# A minibinder against HmrR

The starting design was an 85-residue minibinder, modelled with its β-sheet and adjoining loops lying against the target, the HTH-type transcriptional regulator HmrR from Actinomycetes.

Target sequence: MLIGELAARTGVTTRALRFYEEQGLLTSGRTAAGYREYEEDAVARVRNIRELLHLGFTVEDVRAFAPYLDRELPDVFPYEPRCASGYAAVGPPRVAELNERIARLTRLRDQLVSRMPWLDPEQPPGDEPVIPPEK

Starting design: GVRIKIEYEVGGRVILRELEYVNNGHRVYVSTVEPDPDDTEPITELDIIRGNEFFEVRVKDYDEVKRILRERGISTKALDEFIAQ

Co-folded model of the target and the binder:
């Protein structure tokens, strides 16, 4: 199949497919006319790469999932405590990064609401102005 | 950095025109693609990358690209110059 069909079947852009190829995550052949050409198994591979990247894994992290890229990703990944290689090692830094982002956004939201109390859904605005005491 | 990439098929027909630039921490790709030999209608795409965050969409035209870029606080100047070519 050509790049346009692969993009349509996987829900990614053709630019994303070229990026995956540049990163060594995806391979293509070429037609006699010079167009990129893909085998049917590329559909599952592209969907899996996209899913992992959208969870916020880096390209380097995605390489740790290599045994799963050509087949359906499990709903729940197995954990082997004695195996520190592969995908078991890439999760903790990712979760830590997400927790730090959540804390930062929570702090910003709290600061905004403290200065504009009517933005809190528990304190909806009335019809009359609220003028803070002059300091 | 602004970069322009053009790819040709055998016989010299353009099959890809791509603008790449960086603005406000975002790497932007605007692409027009003829992926199939018999396609009568090009595909316009917008890809925006910020760290590990990916935004990718097929769009109707460059006006839709500009609308999305403006909503995200990204300059359209490089795109305006690209379109004027």
């Amino acid at each position: 199949m050509l790049i346009g069909e692969l993009a349509a079947r996987t829900g990614v852009t053709t630019r994303a497919l070229r990026f995956y190829e540049e990163q060594g995550l995806l391979t293509s052949g070429r037609t006699a006319a010079g167009y990129r050409e893909y085998e049917e198994d590329a559909v599952a591979r592209v969907r899996n790469i996209r899913e992992l990247l959208h969870l916020g894994f880096t390209v380097e992290d995605v390489r740790a999932f290599a045994p799963y890229l050509d087949r359906e990703l499990p709903d729940v990944f197995p954990y082997e405590p004695r195996c520190a290689s592969g995908y078991a090692a890439v999760g903790p830094p990712r979760v830590a990064e997400l927790n730090e982002r959540i804390a930062r956004l929570t702090r910003l939201r709290d600061q905004l609401v403290s200065r504009m109390p009517w933005l809190d859904p528990e304190q909806p605005p009335g019809d009359e102005p609220v003028i803070p005491p002059e300091k | 950095g602004v970069r322009i990439k053009i790819e040709y098929e055998v016989g010299g027909r353009v099959i890809l025109r791509e603008l790449e630039y960086v603005n406000n921490g975002h790497r932007v790709y605007v692409s027009t693609v003829e992926p199939d030999p018999d396609d009568t209608e090009p595909i316009t795409e917008l890809d925006i990358i910020r760290g590990n965050e990916f935004f990718e969409v097929r769009v109707k035209d460059y006006d839709e690209v500009k609308r999305i870029l403006r909503e995200r606080g990204i300059s359209t100047k490089a795109l305006d110059e690209f379109i004027a070519q």

At the centre, binder Glu45 and Asp47 met the start of a target helix, around Thr13, Thr14 and Arg15, while binder Glu18 formed salt bridges with target Arg15 and Arg18. On one flank, binder loops gathered around target Tyr35. On the other, the edge of the sheet reached toward target Leu53. All structures and binding effects here were computed, not measured, and may be mistaken.

Each step was made on the working design, the best so far, and compared with it.

## The loops and the centre of the sheet

Step 1 changed binder Pro37 to Val and Val57 to Asn, and ranked far lower than the start. Pro37 had rested against target Leu2 and Tyr35, while Val57 only grazed target Thr13. The variant could not be placed reliably on the target. Losing proline may have loosened the loop, or asparagine may have suited the strand poorly, but the effects could not be separated.

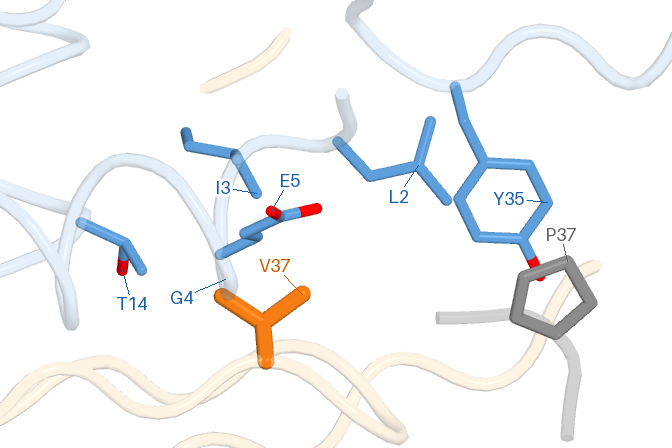
Binder Pro37 to Val, overlaid on the earlier pose near target Leu2 and Tyr35, with the old side chain gray, the new one orange and target residues blue. Each close-up shows one of several predicted models, with close polar atoms joined by dashes; only those that persist from model to model count as bonds in the text.

In step 2, binder Glu9 to Met and Glu45 to Tyr were together predicted to be very harmful. Glu9 had hydrogen-bonded to target Tyr35, and Glu45 to the target's Thr14 side chain and the backbone of Thr14 and Arg15. No dependable pose emerged. Each edit removed a hydrogen-bonding carboxylate, so either could have been responsible.

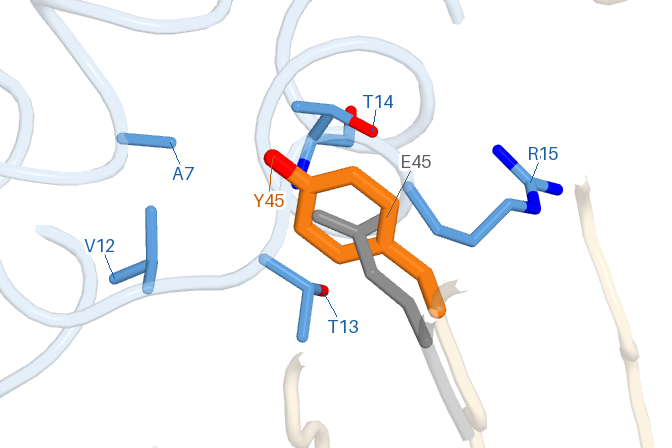
Binder Glu45 to Tyr, overlaid on the earlier pose beside target Thr13, Thr14 and Arg15.

Step 3, binder Ile15 to Met, left the ranking about level and was not kept. Isoleucine lay against target Tyr35, and the longer methionine reached Gly34 as well. The extra reach brought no evident benefit.

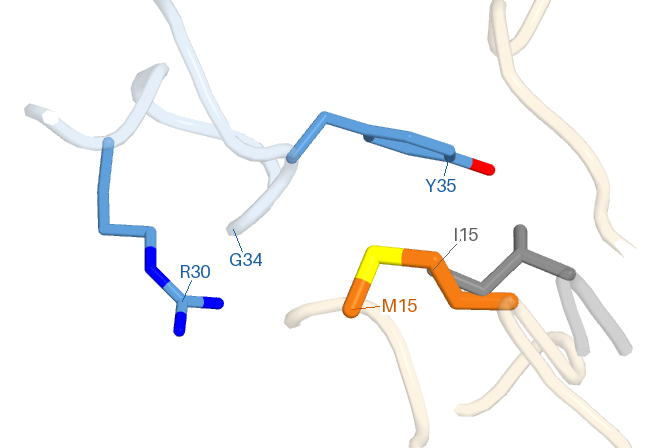
Binder Ile15 to Met, with target Arg30, Gly34 and Tyr35.

Binder Val33 to Phe and Asp47 to Ile, paired in step 4, ranked lower. Val33 had been at the fringe of target Thr14 and Arg18, while Asp47 had hydrogen-bonded to target Thr13 and leaned on Arg15. The new placement was uncertain, leaving both crowding by phenylalanine and a poor fit for branched isoleucine as possible causes.

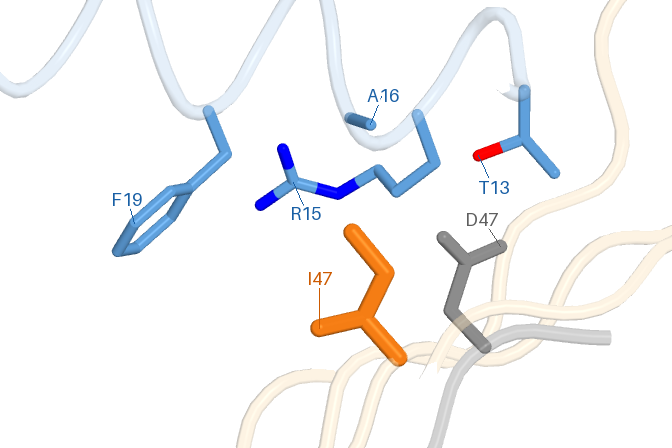
Binder Asp47 to Ile, with target Thr13, Arg15, Ala16 and Phe19.

Step 5 combined binder Leu16 to Gln with Asn52 to Leu and ranked much lower. Leu16 had lain along target Arg18, and Asn52 had hydrogen-bonded to the backbone of target Gly56. The edits made a nonpolar contact polar and took away a hydrogen-bonding amide. Without a trustworthy model of the complex, their shares were unclear.

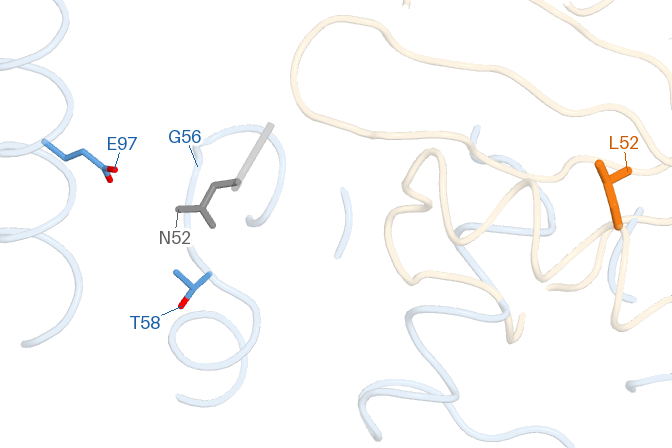
Binder Asn52 to Leu, overlaid on the earlier pose near target Gly56 and Thr58.

In step 6, binder Asp47 to Glu was predicted to be strongly harmful. The charge was unchanged, yet the binder no longer had a well-defined position. The added methylene may have pushed the carboxylate out of register with target Thr13, into a spot less suited to a charge.

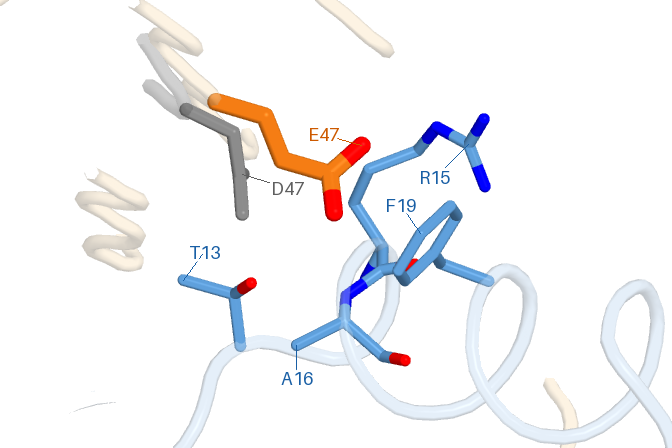
Binder Asp47 to Glu, overlaid on the earlier pose near target Thr13, Arg15 and Phe19.

Step 7 changed binder Asp47 to Met, which ranked higher and became the working design. Methionine gave up the hydrogen bond to target Thr13, stayed against Arg15 and reached Phe19. Its neighbours adjusted too: binder Ile49 met target Phe19, binder Glu18 settled against target Arg15, and binder Glu56 traded its salt bridge with target Arg50 for a hydrogen bond to Thr13. A flexible, unbranched, nonpolar chain plausibly suited the aromatic ring and the arginine's hydrocarbon stem better than either acid. Isoleucine was also nonpolar, but differed in shape and had been tested only alongside another edit.

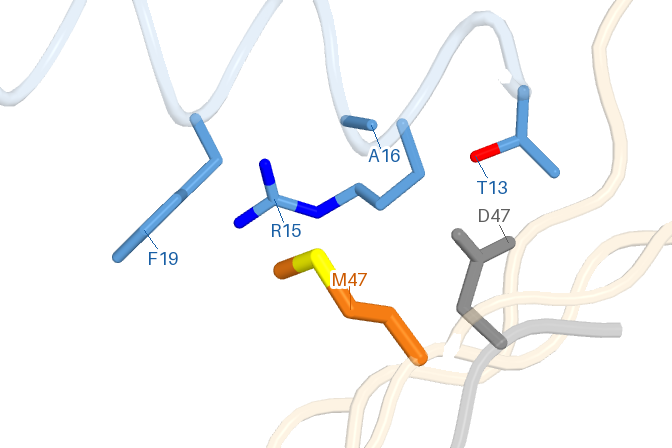
Binder Asp47 to Met, with target Thr13, Arg15, Ala16 and Phe19.

## The start of the target helix and the Ala33 loop

Step 8 made binder Leu16 to Val and Glu45 to Leu, and ranked far below the new working design. Valine shortened the side chain that had touched target Arg18, and leucine could not reproduce the glutamate's hydrogen bonds to target Thr14 and Arg15. The complex was too uncertain to show new contacts, and neither edit could be singled out.

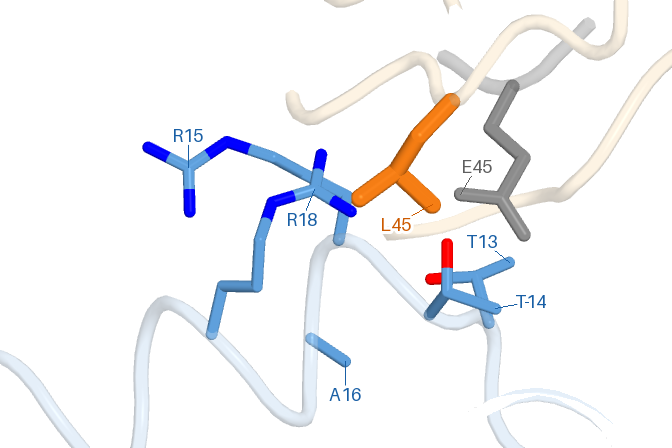
Binder Glu45 to Leu, overlaid on the earlier pose near target Thr14, Arg15 and Arg18.

Binder Glu45 to Tyr, alone in step 9, was predicted to be very harmful and gave no reliable placement. The first turn of a helix exposes backbone NH groups and carries a partial positive charge, making it a natural site for a carboxylate. A bulky, neutral ring probably could not fill that role at target Thr14 and Arg15. This edit might therefore have been enough to explain step 2.

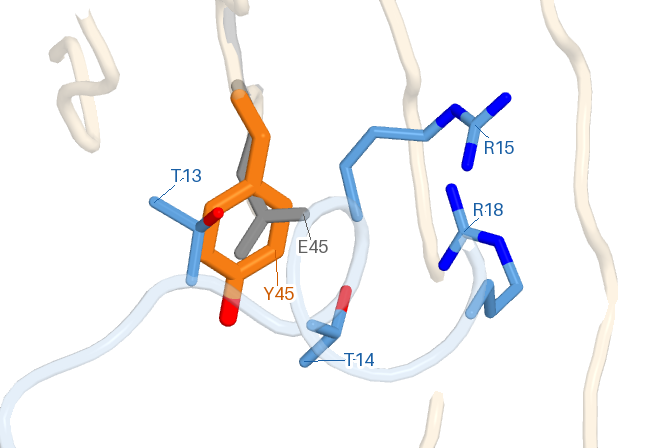
Binder Glu45 to Tyr, overlaid on the earlier pose with target Thr13, Thr14, Arg15 and Arg18.

In step 10, binder Val10 to Met was predicted to be harmless, with no gain to carry forward. Both residues touched target Ala33 and formed a backbone-to-backbone hydrogen bond with it, which would depend little on the side chain. Binder Glu9 lost its hydrogen bond to target Tyr35 at no apparent cost.

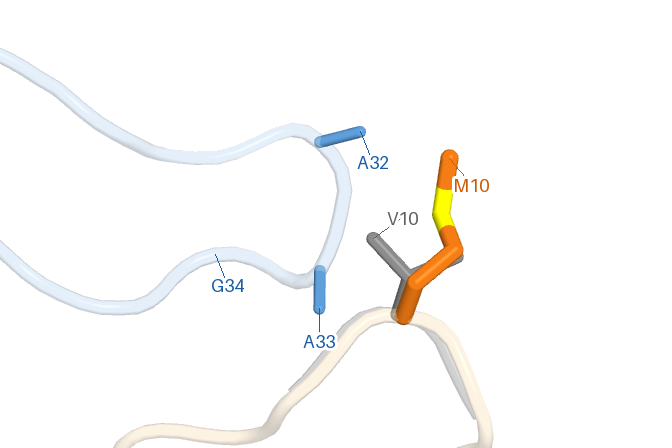
Binder Val10 to Met, with target Ala32, Ala33 and Gly34.

Step 11 paired binder Glu18 to Asp with Glu56 to Lys, and the design ranked far lower. Glu18 had bridged target Arg15 and Arg18, while Glu56 had touched target Val12 and hydrogen-bonded to the backbone and side chain of Thr13. No convincing pose remained. The shorter acid may have fallen short of the arginines, or the positive lysine may have been unwelcome near the helix start.

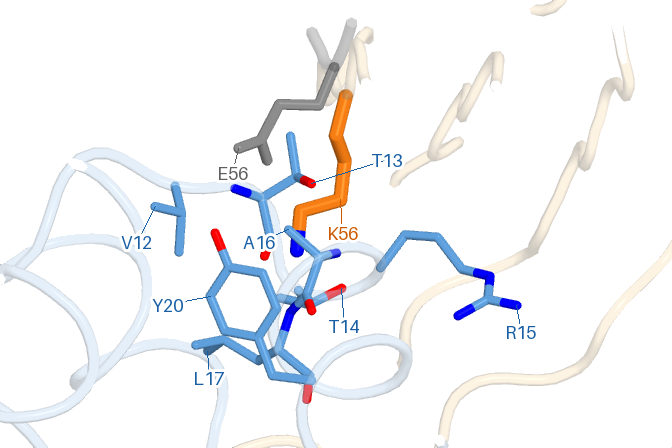
Binder Glu56 to Lys, overlaid on the earlier pose near target Val12, Thr13 and Ala16.

## The surface around target Phe19

Step 12 changed binder Ile15 to Met and Phe54 to Ile. The pair ranked higher, and both edits joined Met47 in the working design. Met15 again added target Gly34 to its contact with Tyr35. Phe54 had touched target Ala16, Phe19 and Leu53, whereas Ile54 touched only Phe19. The level result of step 3 hinted that position 54 mattered more, although that edit was not tested alone. Isoleucine's preference for β-strands might have helped, but its narrower contact did not explain the gain.

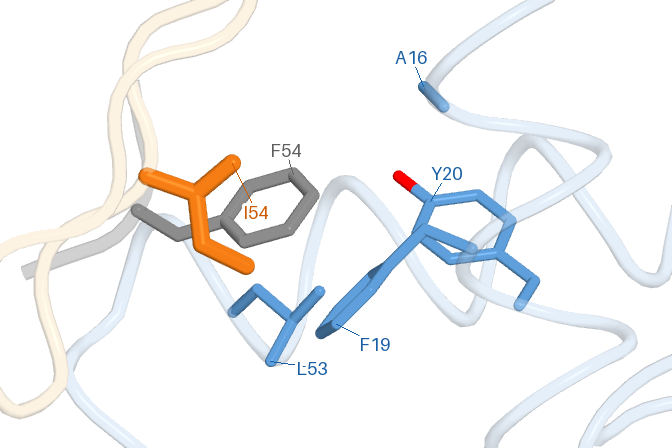
Binder Phe54 to Ile, with target Ala16, Phe19, Tyr20 and Leu53.

Binder Ile49 to Arg, in step 13, was predicted to be harmful. Both side chains lay against target Phe19, so no lost contact accounted for the drop. Possibly a charge was costly on this nonpolar patch, particularly on a target face already rich in arginine.

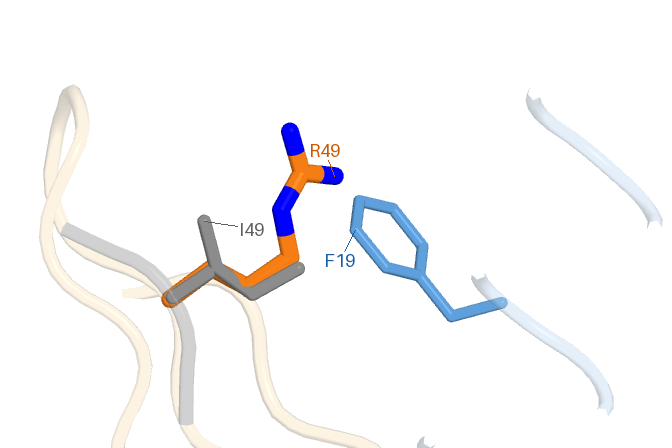
Binder Ile49 to Arg, beside target Phe19.

## The flank around target Leu2 and Tyr35

Step 14, binder Asp36 to Val, ranked lower. Valine kept the contact with target Leu2 and added Tyr35, but binder Pro35 came away from target Gly4, and binder Pro37 from target Tyr35. The branched residue seems to have reshaped the loop, gaining its own contact at its neighbours' expense.

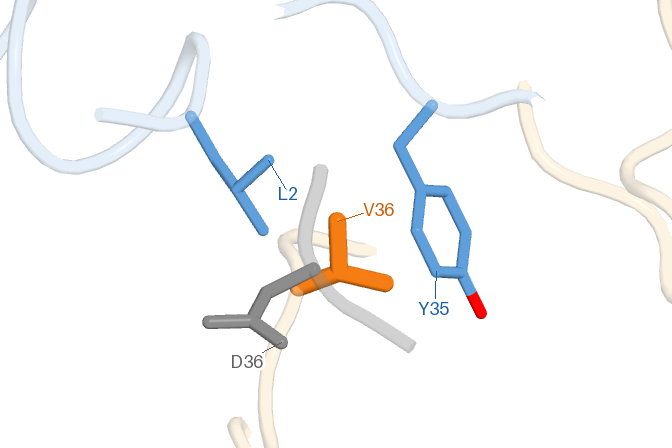
Binder Asp36 to Val, with target Leu2 and Tyr35.

In step 15, binder Val10 to Ser and Met15 to Ile ranked about the same as the working design, which stayed as it was. Serine preserved the backbone hydrogen bond to target Ala33, and isoleucine held target Tyr35 while releasing Gly34. The hydrogen bond from binder Glu9 to target Tyr35 again disappeared. This suggested that both positions were tolerant, and that Met15 had contributed little in step 12.

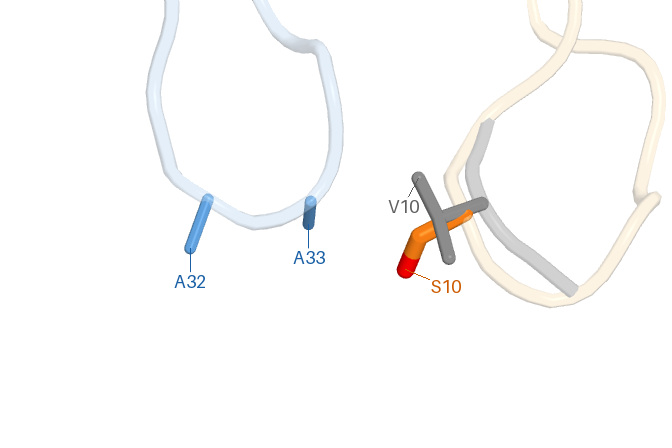
Binder Val10 to Ser, with target Ala32 and Ala33.

## The helix start and the interface rim

Step 16 brought together binder Glu45 to Pro and Asn52 to Glu, a pair predicted to be severely harmful. Asn52 had by now been resting on target Thr58, and Glu45 still held target Thr14 and Arg15. The variant's position was unresolved. Proline removed the carboxylate and could have distorted the strand, though a cost from the new charge at position 52 could not be excluded.

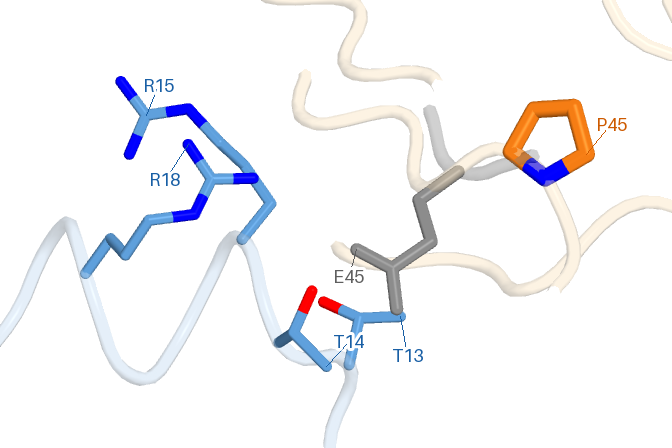
Binder Glu45 to Pro, overlaid on the earlier pose near target Thr13, Thr14 and Arg15.

With binder Glu45 to Asp, step 17 ranked far lower. Aspartate still touched target Thr13 and hydrogen-bonded to the backbone and side chain of Thr14, but it lost the bond to the Arg15 backbone and the close packing against Thr14. Binder Ile43 came against target Thr14, and binder Pro37 left target Leu2. Charge alone appeared insufficient: spanning the helix start probably required glutamate's length.

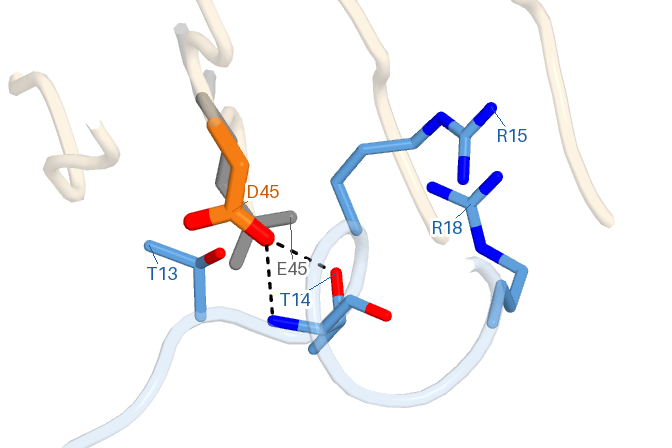
Binder Glu45 to Asp, with target Thr13, Thr14, Arg15 and Arg18.

Step 18, binder Glu34 to Asp, made no real difference to the ranking and was not adopted. Either acid only brushed target Tyr35, so shortening this peripheral side chain probably had little to disturb.

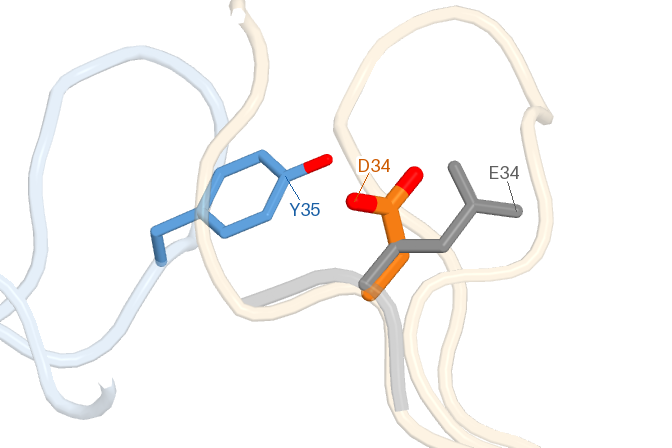
Binder Glu34 to Asp, near target Tyr35.

## The whole interface

The best design was the one from step 12, carrying binder Ile15 to Met, Asp47 to Met and Phe54 to Ile. It ranked far higher than the start, and its interface was predicted with confidence.

Final design: GVRIKIEYEVGGRVMLRELEYVNNGHRVYVSTVEPDPDDTEPITELMIIRGNEIFEVRVKDYDEVKRILRERGISTKALDEFIAQ

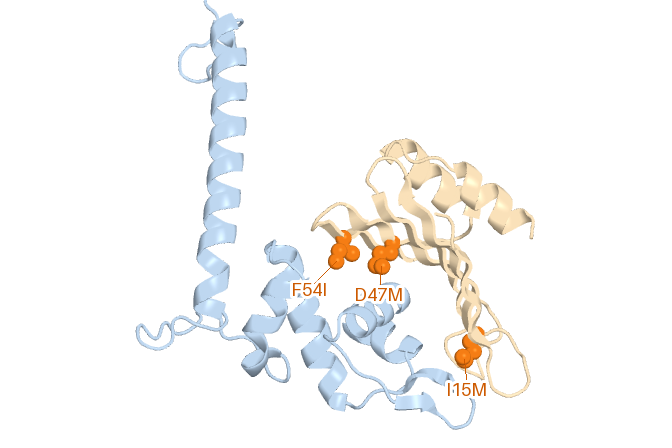
The final complex, with the target pale blue, the binder pale orange and the side chains that differ from the start as orange spheres.

The predictions favored, most clearly, a glutamate at binder position 45 reaching the backbone of target Thr14 and Arg15. Every variant that replaced it ranked far lower, including those with tyrosine or aspartate as the only edit. They also favored keeping binder Glu18 against target Arg15 and Arg18, binder Glu56 at target Thr13, binder Leu16 along target Arg18, and binder Pro37 by target Leu2 and Tyr35, although these were changed only in paired edits.

Beside this polar centre, the predictions favored nonpolar cover for target Phe19, with methionine at binder position 47 and isoleucines at 49 and 54. Binder positions 10, 15 and 34 accepted the alternatives tried. The changes to avoid were an acid at binder position 47, arginine at 49, valine at 36 in the proline-flanked loop, and any loss of length or charge at 45.